# A nanobody against dephospho-CoA kinase, mutation by mutation

The target is dephospho-CoA kinase from Bombilactobacillus: MRKAIGITGGIATGKSTVTKILQQQGFTIVDADHIARMVVLPQTEGWQKIVNCFGTRILQEDGQLNRPYLGQIVFNNPHYLDQLNQILQPLIRQRLTDLIKKVSDNGVPVFFEIPLLFEQHYQQLLDQIILVYAAPSVQLQRLQTRNHLTLAAAQQRIASQMSLSQKSRWADFIIDNNGDLHYLQKQIDQMLELLI

The starting binder is a nanobody (VHH): QVQLVESGGGVVQPGRSLRLSCAASGFTLSRYTTGWYRQAPGKQRELVARISRYNGATNYADSVKGRFTISRDNSKNTMYLQMNSLKPEDTAVYYCAAFSKNPLLDDITYWGQGTQVTVSS

Predicted complex (target, then binder):
Amino acid sequence: MRKAIGITGGIATGKSTVTKILQQQGFTIVDADHIARMVVLPQTEGWQKIVNCFGTRILQEDGQLNRPYLGQIVFNNPHYLDQLNQILQPLIRQRLTDLIKKVSDNGVPVFFEIPLLFEQHYQQLLDQIILVYAAPSVQLQRLQTRNHLTLAAAQQRIASQMSLSQKSRWADFIIDNNGDLHYLQKQIDQMLELLI
Amino acid sequence: QVQLVESGGGVVQPGRSLRLSCAASGFTLSRYTTGWYRQAPGKQRELVARISRYNGATNYADSVKGRFTISRDNSKNTMYLQMNSLKPEDTAVYYCAAFSKNPLLDDITYWGQGTQVTVSS
């Protein structure tokens, strides 16, 4: 049986800690943020479309995109942000879809870490979905203390995604990351016993 | 050029109502998660209400639930905040904001200039 397992959460819920633990246990993790970078490597379709849209000025010496400079361009003009998103979104979705379809039918799970899993409707492609959860107050505390954000900036980051309470109703498993690492490990172990 | 322009602020007595508007030009507001923030003198800017770009869901700060209503008219590219039963504690500069995520870049927020709301007897 194929086991393509989605992992999602919200900003500052600790998804990376969960995926790191799973990697250390030998599981394969496909990271959607890494896929986003791969679809725009030099000479790829994404790279070419972005260069056609923004010109070669957005390139570094090695041919990779100059992300800080591209960020400056789109910061001043949401029209360019819209164009960039229209190029990227279909390419990322197609690459993730292809990788999910390649998951072997041997019962060994492959985990797909997708931050906007529900927002972008990836659930129908996956067999089961794990939500890494933290209370909104914990998210705010982590963003303000660890990332040095103002209250408004932290609230904005959380508000940019669908609520965790809504996501928890749709997920198959919830990993509670409000406690310490020992508690988190127990949550992961219980999840693995139920999935595998 | 991209702009968010707030209007509808003013001075009112406690218990009265105001309706704030945020008109967007240069981009389509419904493609962004949008919200109202406020900043009282000597305090940090804080979220009051927001509308999700993904499903249109609304969320409110606890201090305004049941009194304030956020809405959006996509045909006018305008967001609103209906503020009922106003209290002196609601006195602040109110800002509209639009934000979007991109998988390659840092999150981006576009802010309006703000409109003053003063609730005093």

Numbering runs sequentially along each chain and follows no antibody scheme. All structures and outcomes here are computed predictions, with nothing measured at the bench.

The site is mostly helical and has two main parts. The binder's CDR3 lies against a largely hydrophobic surface that includes target V40, L70, V74, F75, L81, L84 and L88, with CDR1 alongside at P78 and D82. A more polar target stretch, from A152 to M162, meets CDR2, some framework residues and the flanks of CDR3. Each round mutates the best design so far, the incumbent.

## Round 1: F to V at position 27

F27 in CDR1 rests against target P78. With valine, predicted affinity is about the same, and the starting design stays the incumbent. V27 still reaches P78, so a smaller hydrophobe seems sufficient. Nearby, binder Y110 shifts its hydrogen bond from the backbone of target V74 to that of F75.

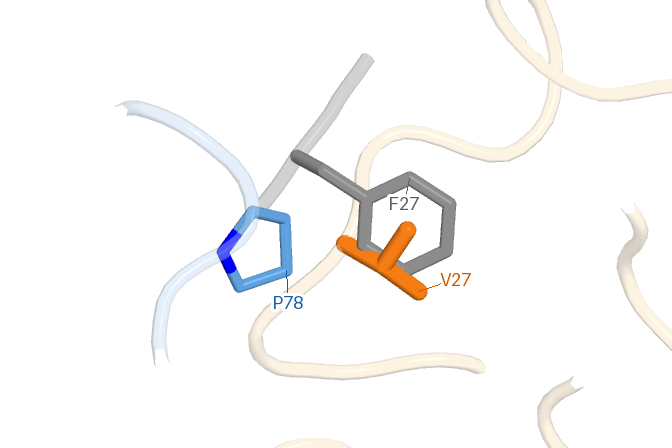
F to V at position 27 beside target P78, with the old side chain gray, the new one orange and the target blue. Each close-up shows one of several predicted models, with close polar atoms joined by dashes; the text counts only contacts that most of the models share.

## Round 2: K to T at position 101, N to Y at 102, Y to F at 110

In CDR3, K101 only grazes the target, N102 lies on target L81 and L84 and hydrogen-bonds to N85, and Y110 covers target P78 and bonds to the V74 backbone. Together the mutations are predicted to weaken binding, and the variant has no reliable pose. Crowding at 102 or the missing hydroxyl at 110 could be responsible, but the effects cannot be separated.

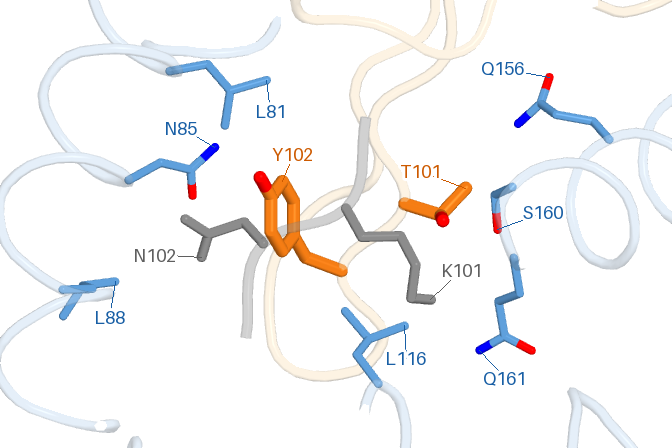
N to Y at position 102 and K to T at 101, overlaid on the incumbent's pose near target L81, N85 and S160.

## Round 3: Y to K at position 54

Y54 in CDR2 lies against target E119 and M162. Lysine scores below the incumbent, and the binder's placement becomes uncertain. A possible charge pair with E119 apparently cannot replace the broad face of the ring.

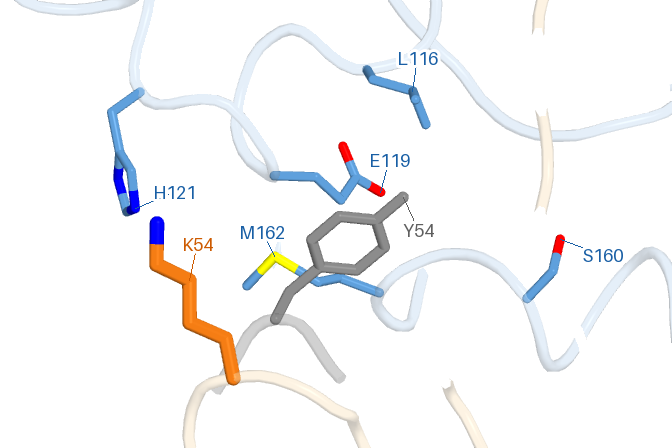
Y to K at position 54, overlaid on the incumbent's pose near target E119 and M162.

## Round 4: T to K at position 109

Binder T109 touches target Q156 and hydrogen-bonds to it. The predicted effect of lysine is negative. There is no dependable pose to inspect, but a long, flexible side chain probably cannot reproduce threonine's close polar contact.

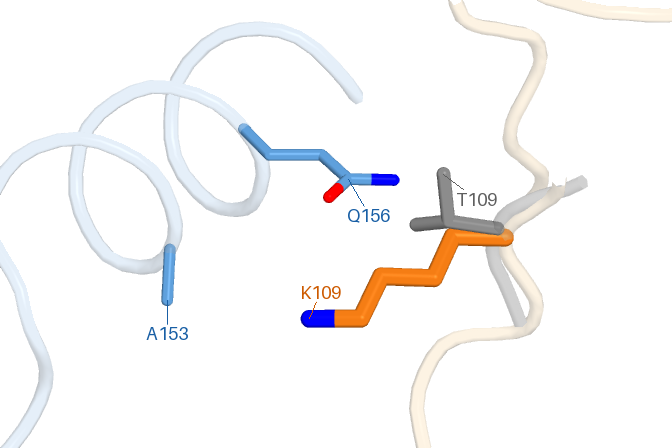
T to K at position 109, with target A153 and Q156.

## Round 5: T to K at position 33, F to S at 99, L to N at 105

Binder T33 brushes target A159 and S160, F99 sits on target Q156 and S160, and L105 nestles among target R67, L70, G71 and L84. Predicted affinity is lower for the triple mutant, and no pose emerges clearly. Making two hydrophobic contact residues polar is a plausible cause, though the lysine may contribute too.

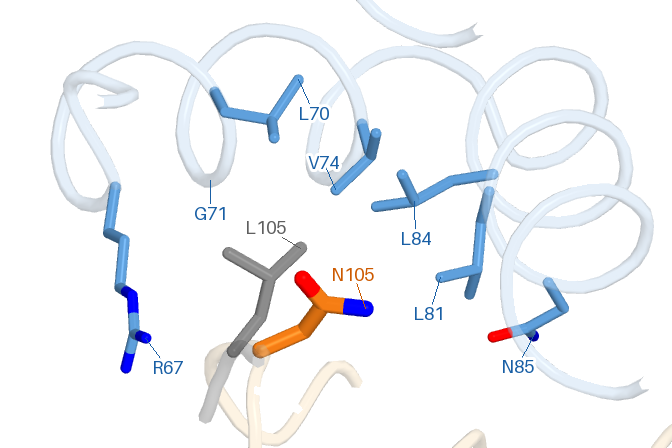
L to N at position 105, overlaid on the incumbent's pose among target R67, L70, G71 and L84.

## Round 6: Y to V at position 110

Binder Y110, which leans on target P78 and bonds to the V74 backbone, now changes alone. Valine is predicted to weaken binding, leaving the complex poorly defined. It has neither the reach nor the hydroxyl of tyrosine, and either loss could matter.

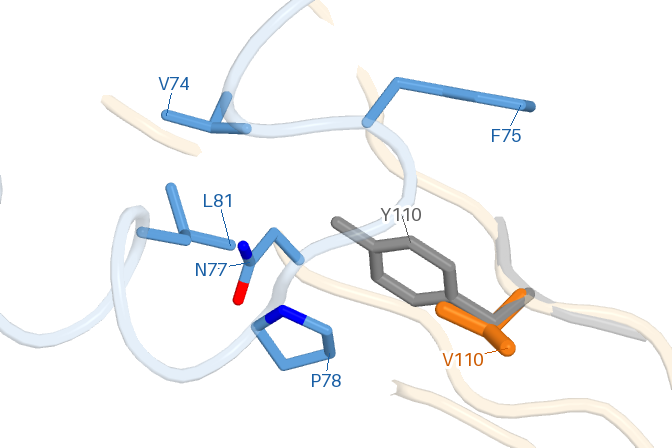
Y to V at position 110, with target V74, F75 and P78.

## Round 7: N to S at position 102

Binder N102 contacts target L81 and L84 and hydrogen-bonds to N85. Serine scores below the incumbent and yields no trustworthy pose. It remains polar, but may offer too little surface to the neighbouring leucines.

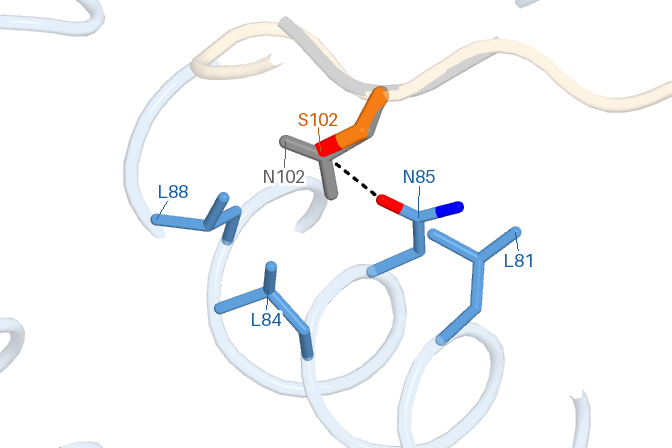
N to S at position 102, with target L81, L84, N85 and L88.

## Round 8: Y to V at position 32

Y32 in CDR1 hydrogen-bonds to target D82 and the P78 backbone. The predicted effect of valine is negative, so the starting design remains the incumbent. With the pose unresolved, this round alone cannot distinguish loss of the hydrogen bonds from loss of the ring.

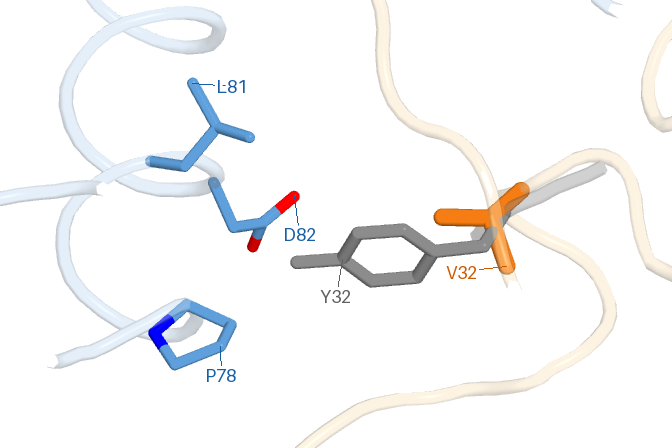
Y to V at position 32, with target P78, L81 and D82.

## Round 9: S to N at position 52

S52 in CDR2 makes no consistent contact with the target. Asparagine is predicted to strengthen binding, and this variant becomes the incumbent. N52 hydrogen-bonds to the backbone of target A159 and Q161, while binder L104 gains a bond from its own backbone to target R67. The longer amide probably spans a gap that serine cannot.

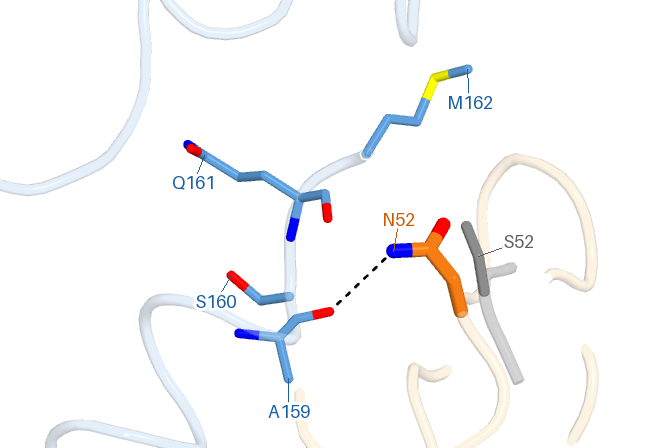
S to N at position 52, beside target A159 through M162.

## Round 10: Y to F at position 32, N to D at 55, N to T at 102

In the incumbent, Y32 touches target L81 and bonds to D82 and the P78 backbone. Binder N55 touches target M162 and bonds to Q166, and binder N102 touches target L81 and L84 and bonds to N85. The combination scores far above the incumbent, and all three mutations are carried forward.

F32 and T102 both rest on target L81, and D55 stays on M162, but the hydrogen bonds at these positions are gone. Binder L104 picks up target A36 and R37. Less polar surface around L81 may help, although no single mutation can be credited. Set beside round 8, this suggests that the ring at 32 matters more than its hydroxyl.

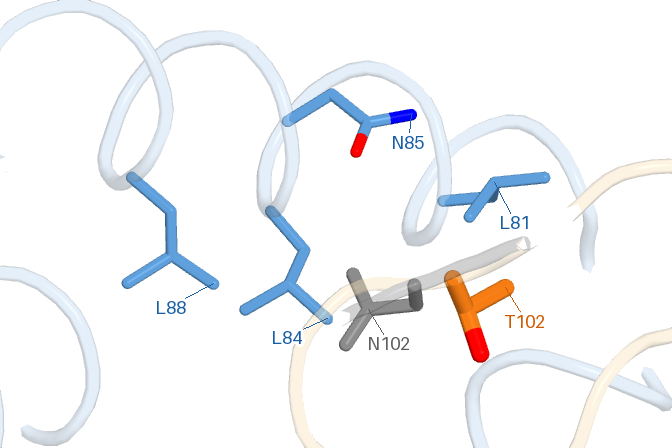
N to T at position 102, with target L81, L84, N85 and L88.

## Round 11: T to V at position 33

Binder T33 now sits against target S160. With valine, predicted affinity is far lower, and the binder cannot be placed reliably. The two side chains are nearly the same shape, which points to threonine's hydroxyl as the important feature beside this polar stretch.

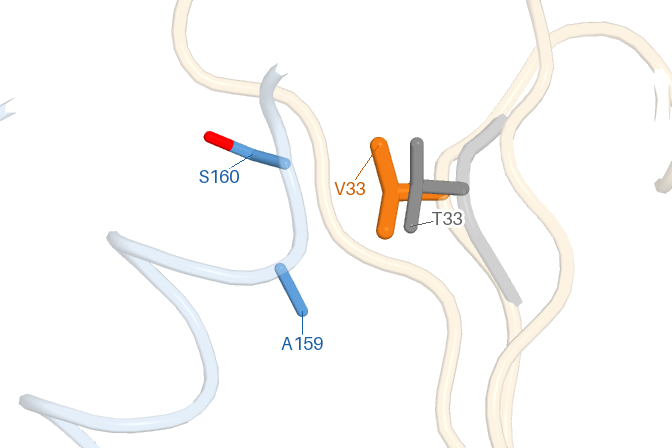
T to V at position 33, overlaid on the incumbent's pose near target A159 and S160.

## Round 12: I to F at position 108

I108 in CDR3 fits against target V74, F75 and L81. Phenylalanine scores below the incumbent. It keeps those partners and adds G71, but binder L105 loses target V74 and binder Y110 loses its bond to the F75 backbone. The larger ring seems to gain its contact at its neighbours' expense.

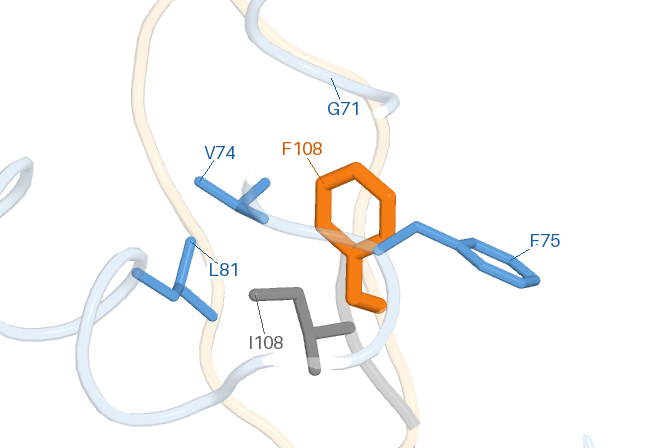
I to F at position 108, with target G71, V74, F75 and L81.

## Round 13: S to G at position 100

Binder S100 makes only glancing contact with target L81. Glycine is predicted to weaken binding. Its own contact is just as faint, and elsewhere a few contacts appear while binder Y110 loses its bond to the target F75 backbone. The contacts offer no clear explanation, though glycine may loosen CDR3.

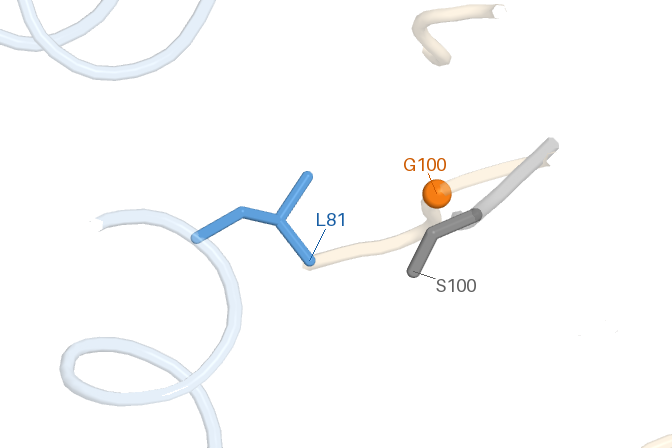
S to G at position 100, with target L81.

## Round 14: P to K at position 103

P103 in CDR3 rests on target L88. The predicted effect of lysine is strongly negative. K103 forms a salt bridge with target D33 and touches A36, yet the L88 contact goes, binder L104 leaves target A36 and R37, and binder L105 leaves target V74. Proline probably holds the loop in a shape that presents both leucines.

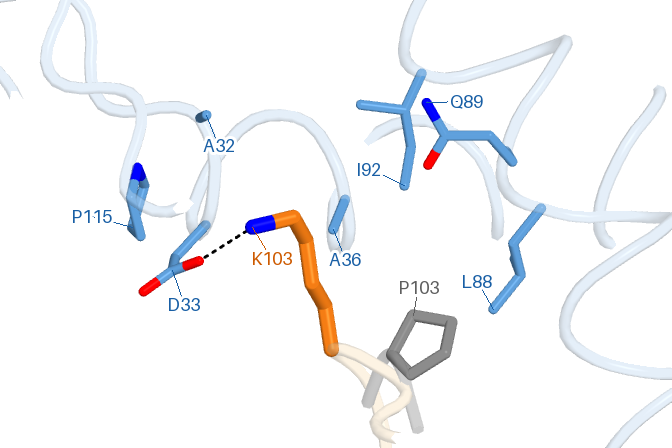
P to K at position 103, with target D33, A36 and L88.

## Round 15: Y to E at position 54

Binder Y54 still lies on target E119 and M162. Glutamate scores far below the incumbent, without a settled pose. Repulsion from E119 may contribute, but lysine also lowers predicted affinity here, so loss of the ring is the likely common cause.

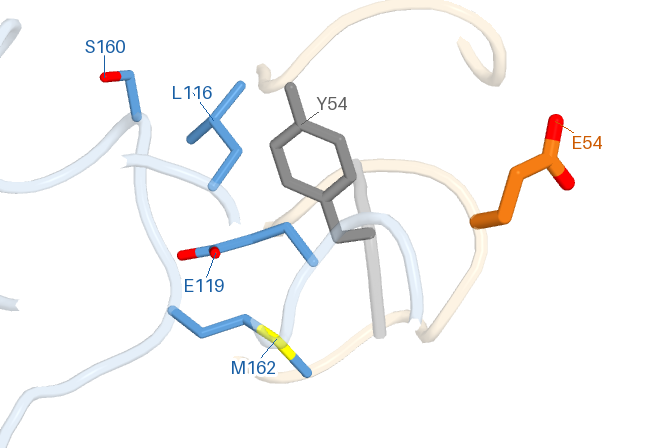
Y to E at position 54, overlaid on the incumbent's pose near target E119 and M162.

## Round 16: R to D at position 50

R50 in CDR2 leans on target A159. Predicted affinity is higher with aspartate, and the mutation is kept. D50 hardly reaches A159, while binder T33 moves onto it from S160 and binder L104 gives up target A36 and R37. Removing the bulky arginine may let this side of the binder settle, although the contacts do not establish why the design gains.

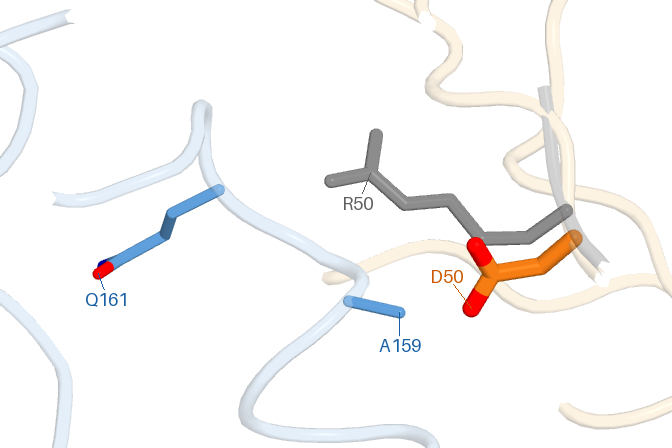
R to D at position 50, with target A159 and Q161.

## The resulting design

The best design overall is the round 16 variant: QVQLVESGGGVVQPGRSLRLSCAASGFTLSRFTTGWYRQAPGKQRELVADINRYDGATNYADSVKGRFTISRDNSKNTMYLQMNSLKPEDTAVYYCAAFSKTPLLDDITYWGQGTQVTVSS

It scores far above the start and has a confidently predicted interface. It carries Y to F at position 32, R to D at 50, S to N at 52, N to D at 55 and N to T at 102. In this model, binder R31 forms a salt bridge with target D82, and binder T33 hydrogen-bonds to the target A159 backbone, consistent with round 11.

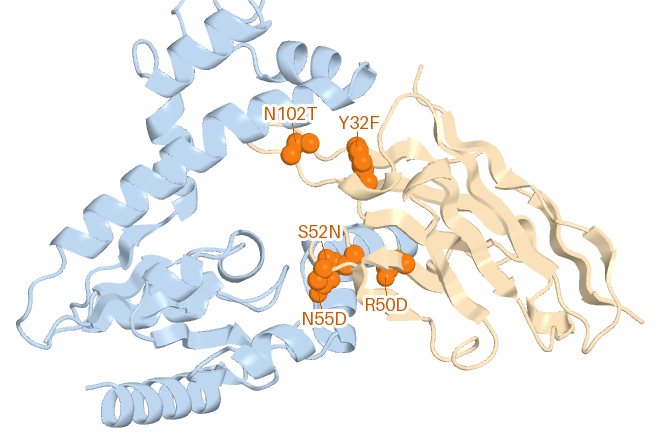
The whole final complex, with the target pale blue, the binder pale orange and side chains that differ from the start as orange spheres.

## What this target wants from a binder

On the hydrophobic helices, the predictions favor a well-shaped, largely nonpolar CDR3: proline at 103, leucines at 104 and 105, isoleucine at 108 and tyrosine at 110. Binder F32, D55 and T102 are favored as a set.

Along the polar stretch, they favor compact hydrogen-bonding residues, with binder T33 and N52 reaching the target backbone and threonine retained at 109. They also prefer aspartate to arginine at 50, and an aromatic ring at 54 against target E119 and M162. Binder F99 and the salt bridge from D107 to target R157 persist, though neither is tested alone.

The changes to avoid, by these predictions, are a charge at 54, valine at 32, 33 or 110, glycine at 100, serine at 102, lysine at 103 or 109, and a bulkier ring at 108. An added contact or salt bridge can come with lower predicted affinity when the neighbouring CDR3 residues lose their hold.